# Computational notebook: a heavy-chain and light-chain binder against a SinR family protein

The target is a SinR family protein from Microbacteriaceae, possibly one domain of it: MAKYLLSYDLSSPVRNYDDLIKHLESTYGADGHVLESVWLIDSQDSIGDVRDAAREFIDANDKLMVVALKENVGHRWATANLDSVSRWFKGH

The starting antibody, heavy chain then light chain, with each chain numbered sequentially: VH: EVQLVESGGGLVQPGGSLRLSCAASGFTFKRLVASWVRQAPGKGLEWVSLINEFLKANYYADSVKGRFTISRDNSKNTLYLQMNSLRAEDTAVYYCARRGHRPSKSEKAVWGQGTLVTVSS VL: DIQMTQSPSSLSASVGDRVTITCQASQDVGYRFNWYQQKPGKAPKLLIYDMSNLQTGVPSRFSGSGSGTDFTFTISSLQPEDIATYYCQQAIIPPLTFGQGTKVEIK

Backbone model:
């Protein structure tokens, strides 16, 4: 299992992004949706597979990144007015 | 079986107002990307307005800006077009159209049957 | 606004003929380029989406190609049921402009 941060910048005026949201929820879990455009992911898939699967649901003008999170380090986050990140790490 | 049904068309005098409705059947929309498109008699298609609830943005053709307002009532699963200060050139069949991301991914492009708006003295 | 120049305005062809309709955008529209069929008294029907993809249930005699500003719609073998007006549309930047249409008739 590896942990990722996935984020996107969605900008197509004509695009319905509901399928992107459904894909991320069903594949990785809704509890990882920590900000409007930011997901925490715990998966056996490679970083490239995570990107490629999400790529199916965005346009050429949309931006997407996936970043690997360090394994086996202590609590390495800080948040303001947000508790979903700490809840996610406790469950993952 | 997703269908869109337009209503609210009719005869109205110049300067008048109408509100068009586009009711969806088959399921409830959570967030919507949808357009109004019109077709004057014997003419081509003209895009009028779009709502994108993912971007929280509404868009209008220059010919209708300031006069038309697109909106949605989630509680009634209905898209609206409020048309004010109507002019003769607004006479057309008005279609609503729902945008799917990929039609082959269970969301097909869906158009209603249209509703006629006639602006005449 | 992006202008869509569609050619020809009308054409007549025989059953079995290859029919080609072109559309030129006034600026680059990427790949979000659609083709619609409209029969009299009916709503438009999507045939080709994102430049070259066939909508589910659309016959394979319909195809689309192109890039950037120049787009082509083809009916490889015209059938009687293909009598309609065809529209191109750029669907990336509002206003989502249509071409003026091409009326296709059988000789």
């Amino acid at each position: 299992m590896a942990k990722y941060l996935l984020s996107y910048d969605l900008s197509s005026p004509v695009r319905n992004y509901d399928d992107l949201i459904k894909h991320l929820e069903s594949t990785y879990g809704a509890d990882g949706h920590v900000l409007e455009s930011v997901w925490l992911i715990d998966s056996q898939d490679s970083i490239g597979d995570v990107r490629d699967a999400a790529r199916e649901f965005i346009d050429a003008n949309d931006k997407l990144m996936v970043v690997a999170l360090k394994e086996n380090v202590g609590h390495r986050w800080a948040t303001a007015n947000l508790d979903s990140v700490s809840r996610w790490f406790k469950g993952h | 079986e997703v269908q869109l049904v337009e209503s609210g068309g009719g005869l109205v005098q110049p300067g008048g107002s109408l509100r068009l409705s586009c009711a969806a059947s088959g399921f409830t929309f959570k967030r919507l990307v949808a357009s109004w498109v019109r077709q004057a008699p014997g003419k081509g298609l003209e895009w009028v307005s779009l709502i994108n609830e993912f971007l929280k943005a509404n868009y209008y053709a220059d010919s209708v800006k300031g006069r038309f307002t697109i909106s949605r009532d989630n509680s009634k699963n209905t898209l609206y077009l409020q048309m004010n200060s109507l002019r003769a050139e607004d006479t057309a069949v008005y279609y609503c159209a729902r945008r799917g991301h990929r039609p082959s991914k269970s969301e097909k492009a869906v158009w209603g049957q249209g509703t006629l708006v006639t602006v005449s003295s | 606004d992006i202008q869509m120049t569609q050619s020809p305005s009308s054409l007549s062809a025989s059953v079995g003929d290859r029919v080609t309709i072109t559309c030129q955008a006034s600026q680059d529209v990427g790949y979000r380029f659609n083709w619609y069929q409209q029969k009299p008294g009916k709503a438009p029907k999507l045939l080709i989406y994102d430049m070259s993809n066939l909508q589910t249930g659309v016959p394979s005699r319909f195809s689309g190609s192109g890039s950037g500003t120049d787009f082509t719609f083809t009916i490889s073998s015209l059938q009687p049921e293909d009598i309609a007006t065809y529209y191109c549309q750029q669907a990336i930047i509002p206003p989502l402009t249509f071409g003026q249409g091409t009326k296709v008739e059988i000789k």

Structures and effects alike are computed, not measured: each effect comes from comparing how a structure prediction model scores the interfaces.

## Round 1: heavy-chain F54S

Heavy-chain Phe54 sits in CDR-H2, where its ring lies against the target's Asn16, Tyr17 and Asp18. The replacement puts a small, polar serine there.

Per the model, binding after F54S, relative to the running best, moves plainly downward. The starting design stays in place. Ser54 has no reliably predicted position, so its new contacts cannot be read. A likely reason is lost bulk: serine offers little greasy surface to cover Tyr17.

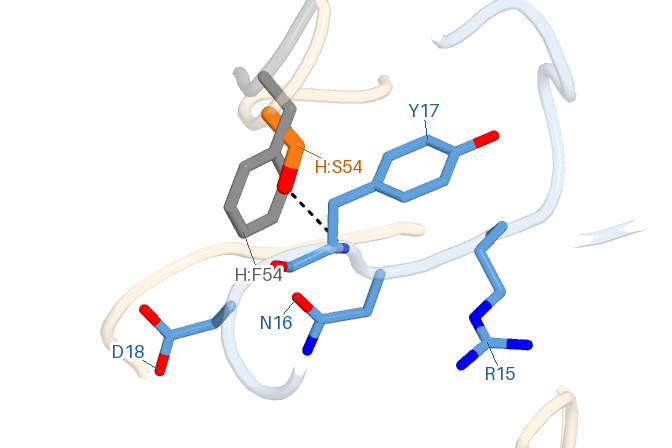
Heavy-chain F54S, with the old side chain in gray, the new one in orange and the target's Arg15, Asn16, Tyr17 and Asp18 in blue. Throughout, dashed lines are the polar contacts of just the one model drawn; some don't hold up in repeat predictions, and the text doesn't count them.

## Round 2: heavy-chain H101T and R102K

Both replacements fall in CDR-H3. Heavy-chain His101 only grazes the target's Asn16 and Asp19. Next to it, heavy-chain Arg102 hydrogen-bonds through its side chain to the backbone of the target's Glu56, but also lies close to Arg15, which carries the same charge.

The H101T/R102K variant is predicted to bind more strongly, by a plain margin, and becomes the running best. Thr101 now packs against the target's Asn16, Asp18 and Asp19, while Lys102 rests on Arg15 and gives up the bond to Glu56. The fuller contact at 101 may contribute, but the two changes arrive together and neither can be credited alone.

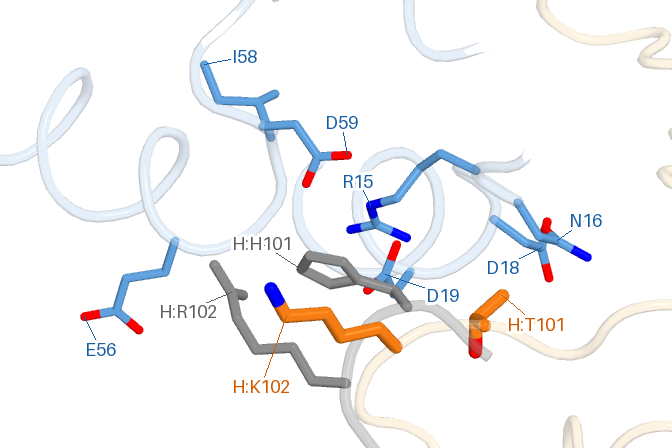
Heavy-chain H101T and R102K, drawn with the target's Arg15, Asn16, Asp18, Asp19, Glu56, Ile58 and Asp59.

## Round 3: heavy-chain L55Y and Y59D

Heavy-chain Leu55, in CDR-H2, packs against the target's Leu10 and Ser11. Further along the same loop, heavy-chain Tyr59 covers the target's Pro13. One replacement brings in a larger aromatic residue, and the other swaps an aromatic residue for an acid.

When L55Y and Y59D are applied, predicted contact with the target should weaken by a large margin. The running best is kept. Neither new side chain is placed with confidence. Tyrosine may be too large for leucine's place, and aspartate lacks the ring that covers Pro13; this pair cannot say which matters more.

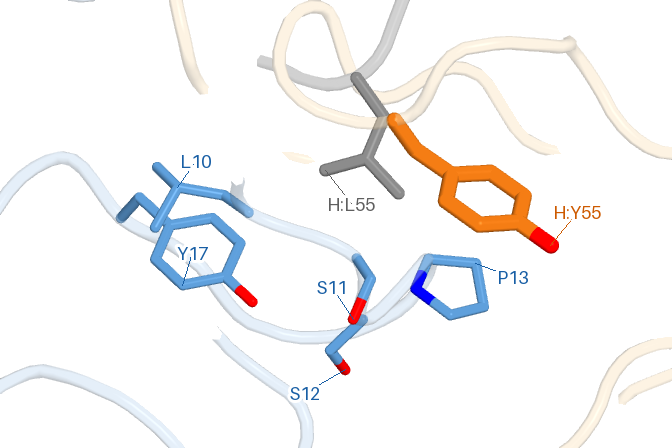
Heavy-chain L55Y beside the target's Leu10, Ser11, Ser12, Pro13 and Tyr17.

## Round 4: heavy-chain G100H

Heavy-chain Gly100, in CDR-H3, makes only slight contact with the target's Asn16. Histidine adds a sizeable ring where there was no side chain at all.

Carrying G100H, the binder is, in relation to the running best, plainly impaired in predicted binding, and the replacement is dropped. His100 finds no lasting contact of its own, and neighboring Thr101 loses its packing on the target's Asn16 and Asp18. The added bulk probably disturbs the loop around it.

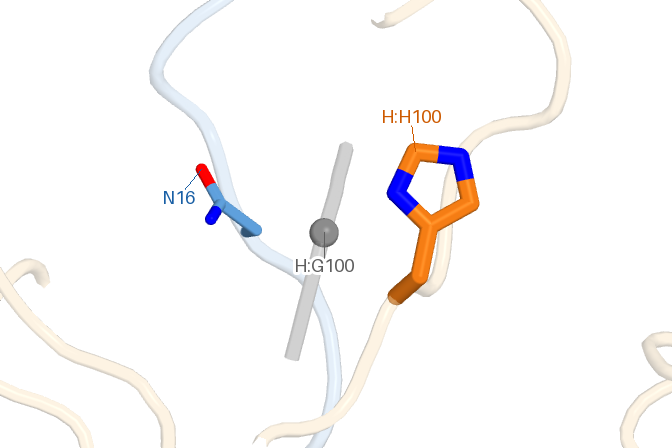
Heavy-chain G100H beside the target's Asn16.

## Round 5: heavy-chain F54N and E107T

Position 54 of the heavy chain comes up again, with Phe54 still against the target's Asn16, Tyr17 and Asp18. This time asparagine replaces it. In the same round threonine replaces heavy-chain Glu107, a CDR-H3 residue with no steady target contact in the running best.

Per the model, binding after F54N and E107T, relative to the running best, moves far downward. The running best does not change. Both new residues are modelled too uncertainly to interpret. Asparagine, like serine, is polar and poorly suited to covering Tyr17, which may explain part of the loss; the share due to E107T is unknown.

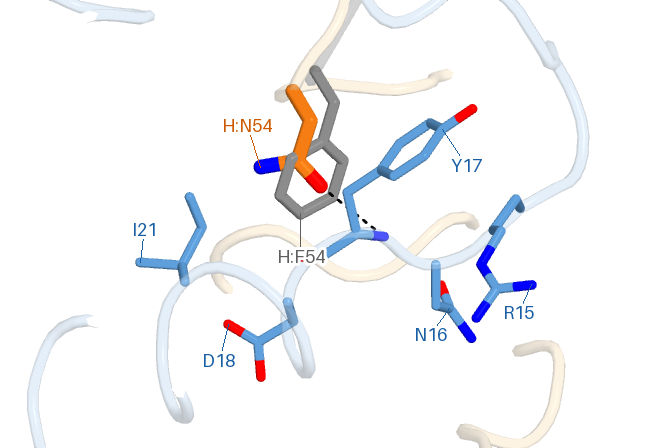
Heavy-chain F54N, with the target's Arg15, Asn16, Tyr17, Asp18 and Ile21.

## Round 6: heavy-chain L50F, L55H and R99V

Three heavy-chain residues change together. Leu50, in CDR-H2, packs on the target's Val14, and Leu55 on Leu10 and Ser11. In CDR-H3, the side chain of Arg99 hydrogen-bonds to the backbone of the target's Val14, while Arg99's own backbone bonds to Asn16.

The L50F/L55H/R99V variant is predicted to bind far less strongly, and the running best stands. None of the three new side chains has a dependable position. Histidine is more polar than leucine, and valine cannot make arginine's side-chain hydrogen bond, so either could hurt, but the round does not separate them.

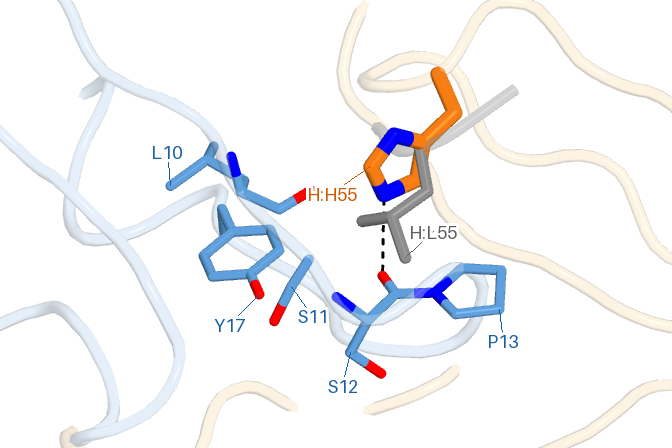
Heavy-chain L55H near the target's Leu10, Ser11, Ser12, Pro13 and Tyr17.

## Round 7: light-chain A91P and L96R

Attention shifts to CDR-L3. Light-chain Ala91 lies at the edge of contact with the target's Val14, and light-chain Leu96 packs directly on that same valine. Proline replaces the first and arginine the second.

When A91P and L96R are applied, predicted contact with the target should weaken greatly. Neither replacement is retained. The model gives no trustworthy placement for Pro91 or Arg96. Arginine's charge is a poor match for greasy Val14, which is a plausible cause, though proline's rigidity could also matter.

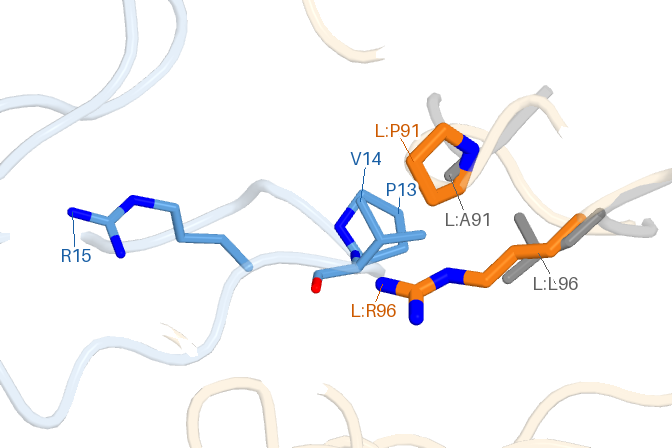
Light-chain L96R and A91P, laid onto the earlier design's pose, with the target's Pro13, Val14 and Arg15.

## Round 8: heavy-chain F54V and light-chain P94M

Heavy-chain Phe54 still covers the target's Asn16, Tyr17 and Asp18; valine replaces it here. On the other chain, light-chain Pro94, in CDR-L3, packs on the target's Pro13 and gives way to methionine.

Carrying F54V and P94M, the binder is, in relation to the running best, about unchanged in predicted binding. With no gain, the pair is set aside. Val54 keeps only the contact with Tyr17, and Met94 still covers Pro13. Around them, heavy-chain Arg31 and Leu32 come to pack on the target's Asp18, and the backbone of heavy-chain Val33 bonds to Asn16, while Thr101 loses Asp18 and Asp19. These gains may offset the losses. Both new residues remain greasy, as the old ones were.

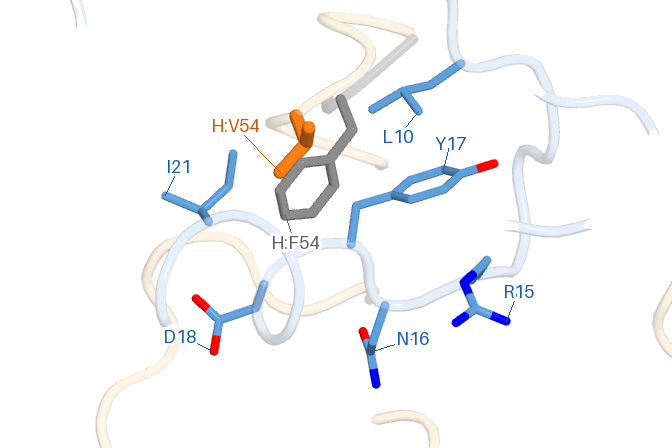
Heavy-chain F54V with the target's Leu10, Arg15, Asn16, Tyr17, Asp18 and Ile21.

## Round 9: heavy-chain V33W

Heavy-chain Val33, in CDR-H1, packs on the target's Asn16. Tryptophan is also greasy but much larger.

Per the model, binding after V33W, relative to the running best, moves sharply downward, so valine stays. Trp33 has no clear predicted position. Since greasy character is kept, size is the likelier problem.

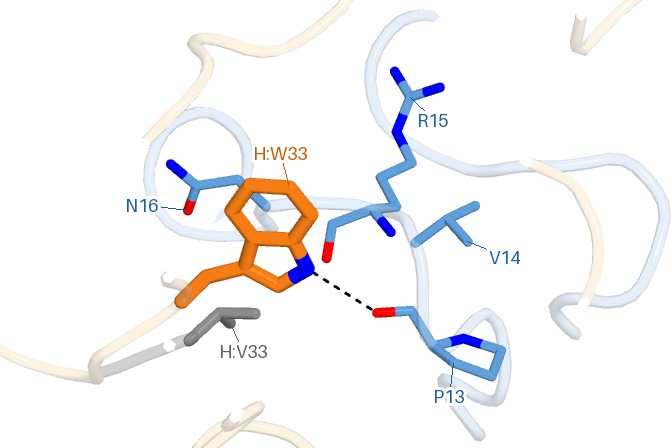
Heavy-chain V33W beside the target's Pro13, Val14, Arg15 and Asn16.

## Round 10: heavy-chain L55Y

Here L55Y is tried without Y59D. Heavy-chain Leu55 again starts out packed against the target's Leu10 and Ser11.

The L55Y variant is predicted to bind far less strongly, and the running best is unaltered. Tyr55 is again left without a confident placement. This single replacement is enough to produce a large predicted loss, so Y59D is not needed to account for the direction of round 3. Tyrosine's size, its added polar group, or both may be unwelcome here.

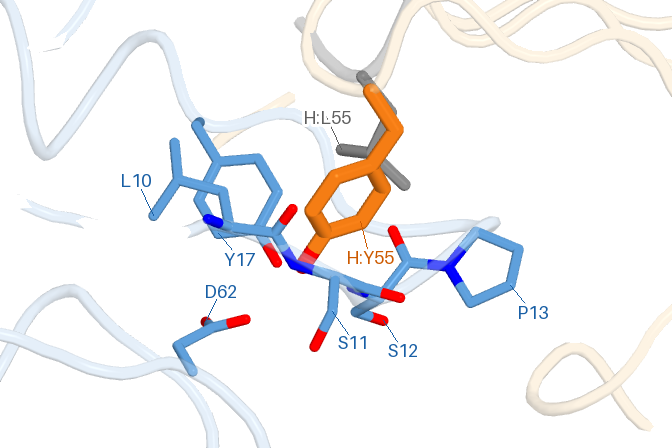
Heavy-chain L55Y, laid onto the earlier design's pose, with the target's Leu10, Ser11, Ser12, Pro13, Tyr17 and Asp62.

## Round 11: heavy-chain V33E, L55R and E107W

Three heavy-chain positions change at once. Val33 packs on the target's Asn16, Leu55 on its Leu10 and Ser11, and Glu107 has no steady partner. Glutamate, arginine and tryptophan take their places.

When V33E, L55R and E107W are applied, predicted contact with the target should weaken by a wide margin. All three are discarded, and none can be located reliably in the model. Two of them put charge where greasy side chains were packed, a likely source of trouble, though the blame cannot be divided.

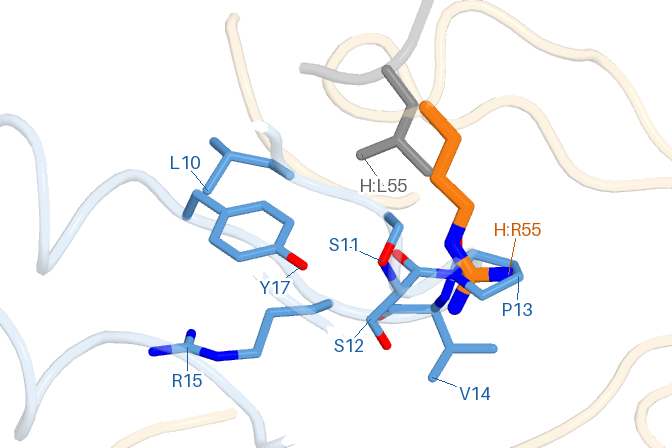
Heavy-chain L55R, laid onto the earlier design's pose, with the target's Leu10, Ser11, Ser12, Pro13, Val14, Arg15 and Tyr17.

## Round 12: heavy-chain K102I and light-chain R32Y

Heavy-chain Lys102 rests on the target's Arg15. Light-chain Arg32, in CDR-L1, packs on the target's Val14 and forms a salt bridge with Asp59, but sits close to the like-charged Arg15. Isoleucine and tyrosine replace them, removing a positive charge from each chain.

Carrying K102I and R32Y, the binder is, in relation to the running best, roughly unchanged in predicted binding, and the pair is not adopted. Ile102 still packs on Arg15. Tyr32 reaches Val14, Arg15 and Asp59, with a hydrogen bond to Asp59 instead of the salt bridge, and light-chain Asp50 gains a salt bridge with Arg15. The new contacts may simply balance the lost one.

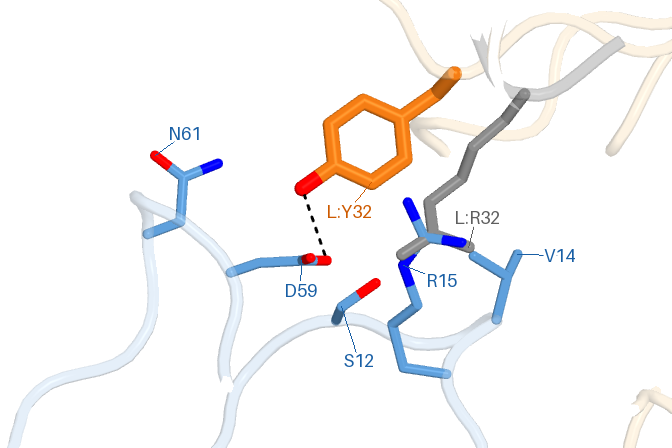
Light-chain R32Y with the target's Ser12, Val14, Arg15, Asp59 and Asn61.

## Round 13: heavy-chain N52A

The side chain of heavy-chain Asn52, in CDR-H2, hydrogen-bonds to the target's backbone at Ser12, Pro13 and Arg15. Alanine has no polar group with which to do the same.

Per the model, binding after N52A, relative to the running best, moves steeply downward. Asparagine is retained. Ala52 is not placed with confidence, but the loss of those hydrogen bonds is the probable cause.

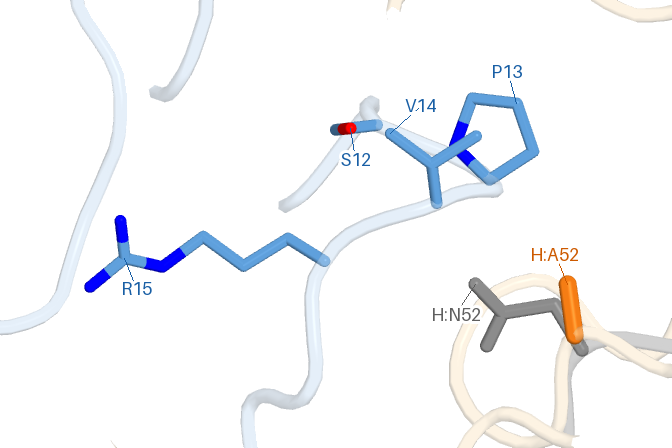
Heavy-chain N52A beside the target's Ser12, Pro13, Val14 and Arg15.

## Round 14: heavy-chain R99T with light-chain A91D and I92L

Heavy-chain Arg99 bonds through its side chain to the backbone of the target's Val14, and through its own backbone to Asn16. In CDR-L3, light-chain Ala91 lightly touches Val14, and light-chain Ile92 lightly touches Pro13 and Val14. The replacements are threonine, aspartate and leucine.

The R99T/A91D/I92L variant is predicted to bind more strongly, by a plain margin, and is the new running best. Thr99 keeps the backbone bond to Asn16 but not the side-chain bond. Asp91 packs on Val14, and Leu92 barely meets Pro13. Heavy-chain Glu107 gains a hydrogen bond to Asn16 and packing on Asp18, while light-chain Arg32 moves out of contact with Val14 and away from Arg15. The contacts do not show which replacement is responsible.

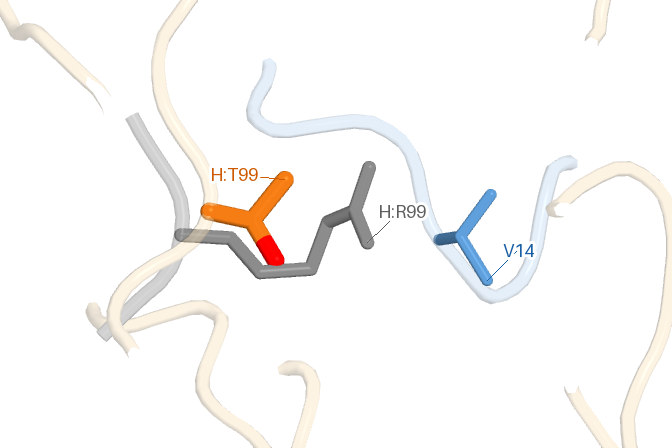
Heavy-chain R99T beside the target's Val14.

## Round 15: heavy-chain P103S

Heavy-chain Pro103, in CDR-H3, just brushes the target's Asp19. Serine is smaller and can form hydrogen bonds through its side chain.

When P103S is applied, predicted contact with the target should strengthen plainly, and serine is carried forward in the new running best. Ser103 bonds to Asp19 through both backbone and side chain. Neighboring Lys102 also gains a backbone bond to Asp19, packing on Phe57 and a side-chain bond to the backbone of Ile58. It gives up a backbone bond to Arg15, and heavy-chain Glu107 loses a salt bridge with the target's Lys22. Swapping a residue with little polar capacity for one that can bond to Asp19 probably helps.

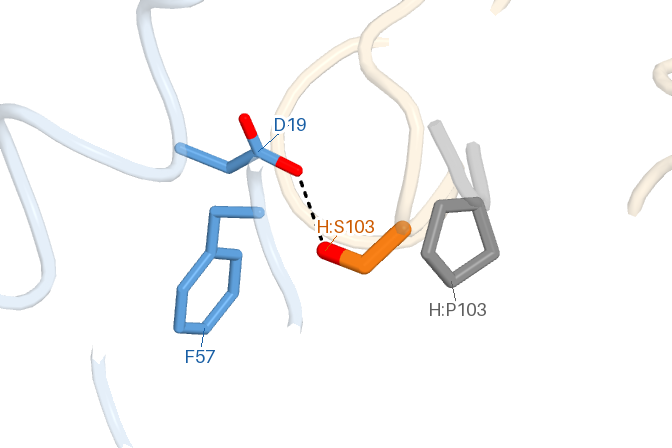
Heavy-chain P103S with the target's Asp19 and Phe57.

## Round 16: heavy-chain V33E, L50M and G100H

In the running best, heavy-chain Val33 packs on the target's Val14 and Asn16, Leu50 on Pro13 and Val14, and Gly100 lightly touches Asn16. Glutamate, methionine and histidine replace them together.

Carrying V33E, L50M and G100H, the binder is, in relation to the running best, severely impaired in predicted binding. The running best remains as it was. The model settles on no clear position for any of the three. Glutamate's charge is an awkward match for Val14, and G100H already looks unfavorable alone in round 4; the part played by L50M stays open.

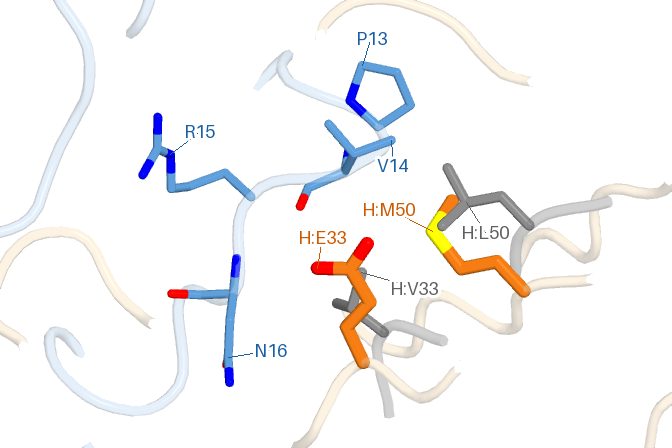
Heavy-chain V33E and L50M with the target's Pro13, Val14, Arg15 and Asn16.

## Round 17: heavy-chain F54L

Heavy-chain Phe54 still packs on the target's Asn16, Tyr17 and Asp18. Leucine is greasy too, but has no ring.

Per the model, binding after F54L, relative to the running best, moves neither up nor down to any clear degree, so phenylalanine stays. Leu54 holds on to Tyr17 alone. Heavy-chain Arg31 trades a salt bridge with the target's Glu36 for one with Asp18 and also packs on Ile21, while heavy-chain Lys56 pairs with Glu36. Asn52 loses its bond to Ser12, and Ser103 its side-chain bond to Asp19. Greasy bulk seems to serve here even without an aromatic ring.

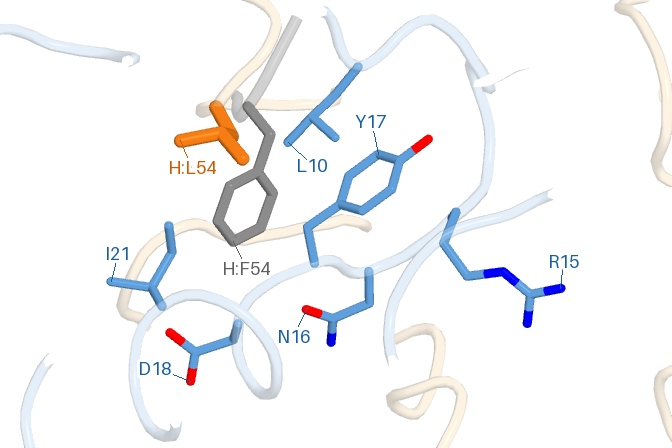
Heavy-chain F54L with the target's Leu10, Arg15, Asn16, Tyr17, Asp18 and Ile21.

## Round 18: heavy-chain Y59D and S103A with light-chain L92F

Heavy-chain Tyr59 covers the target's Pro13, heavy-chain Ser103 bonds to Asp19 through backbone and side chain, and light-chain Leu92 barely reaches Pro13. Aspartate, alanine and phenylalanine replace them.

The Y59D/S103A/L92F variant is predicted to bind far less strongly, and is not kept. Asp59 has no steady contact. Ala103 keeps the backbone bond to Asp19 and packs on Phe57, but loses the side-chain bond; Lys102 lets go of Phe57. Phe92 touches Pro13 no better than leucine did. Losing Tyr59's cover and Ser103's side-chain bond may both count, in unknown proportion.

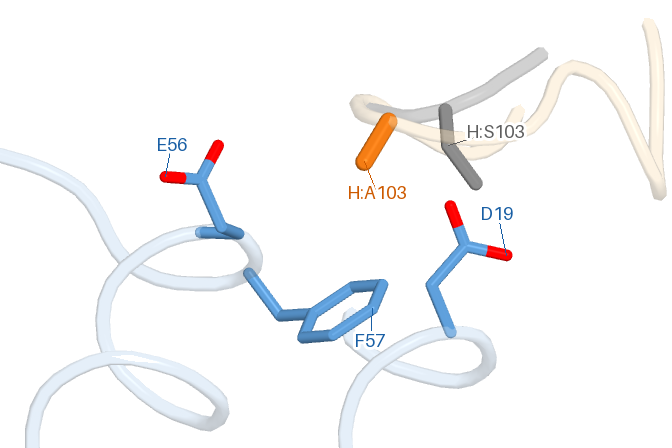
Heavy-chain S103A with the target's Asp19, Glu56 and Phe57.

## The final design

The overall best is the design from round 15. It carries heavy-chain R99T, H101T, R102K and P103S with light-chain A91D and I92L, and is predicted to bind far better than the start. Its modelled interface is moderately confident.

The final antibody, heavy chain then light chain: VH: EVQLVESGGGLVQPGGSLRLSCAASGFTFKRLVASWVRQAPGKGLEWVSLINEFLKANYYADSVKGRFTISRDNSKNTLYLQMNSLRAEDTAVYYCARTGTKSSKSEKAVWGQGTLVTVSS VL: DIQMTQSPSSLSASVGDRVTITCQASQDVGYRFNWYQQKPGKAPKLLIYDMSNLQTGVPSRFSGSGSGTDFTFTISSLQPEDIATYYCQQDLIPPLTFGQGTKVEIK

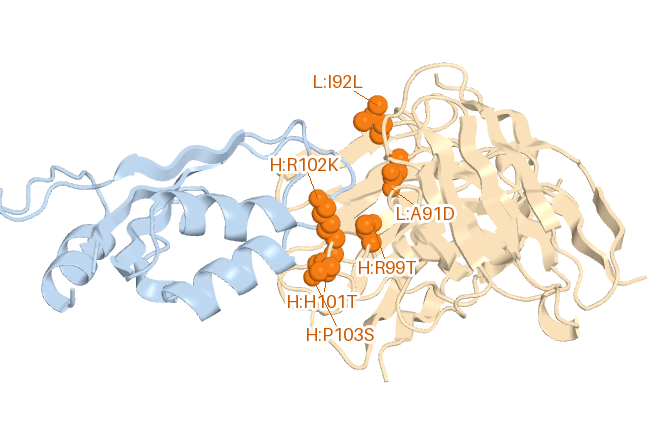
The whole final complex, with the target in pale blue, the binder in pale orange, and the side chains that differ from the start as orange spheres.

## What this target wants from a binder

The predictions favor a snug, greasy CDR-H2 with one key polar residue. Heavy-chain Asn52 should stay, since its side chain holds the target's backbone at Ser12, Pro13 and Arg15. Leu55 suits Leu10 and Ser11; tyrosine fails there on its own, and histidine and arginine appear only in failing combinations. Position 54 needs greasy bulk over Tyr17: leucine roughly matches phenylalanine, valine does so alongside another change, serine fares worse alone, and asparagine occurs only in a losing pair. Tyr59 over Pro13 and Leu50 over Val14 look worth keeping, though their replacements were tested only in combinations.

In CDR-H1, a compact greasy residue such as Val33 is favored; tryptophan is strongly disfavored, and glutamate occurs only in losing groups. In CDR-H3, Gly100 should stay small. Ser103, able to hydrogen-bond to Asp19, is the clearest single gain. Threonine at 99 and 101 and lysine at 102 belong to improved combinations, so their separate value is unproven.

On the light chain, Leu96 against Val14 and a greasy residue at 94 against Pro13 fit the predictions, and position 32 appears to tolerate arginine or tyrosine near Asp59. Asp91 comes with a gain that cannot be assigned to it alone. What to avoid, above all, is oversized side chains at heavy-chain 33, 55 and 100, and the loss of the polar side chain at 52. Charge at heavy-chain 33 or 55, or at light-chain 96, also looks risky, though it was tried only in combinations, and Asp91 shows that a charge beside Val14 is not always ruled out.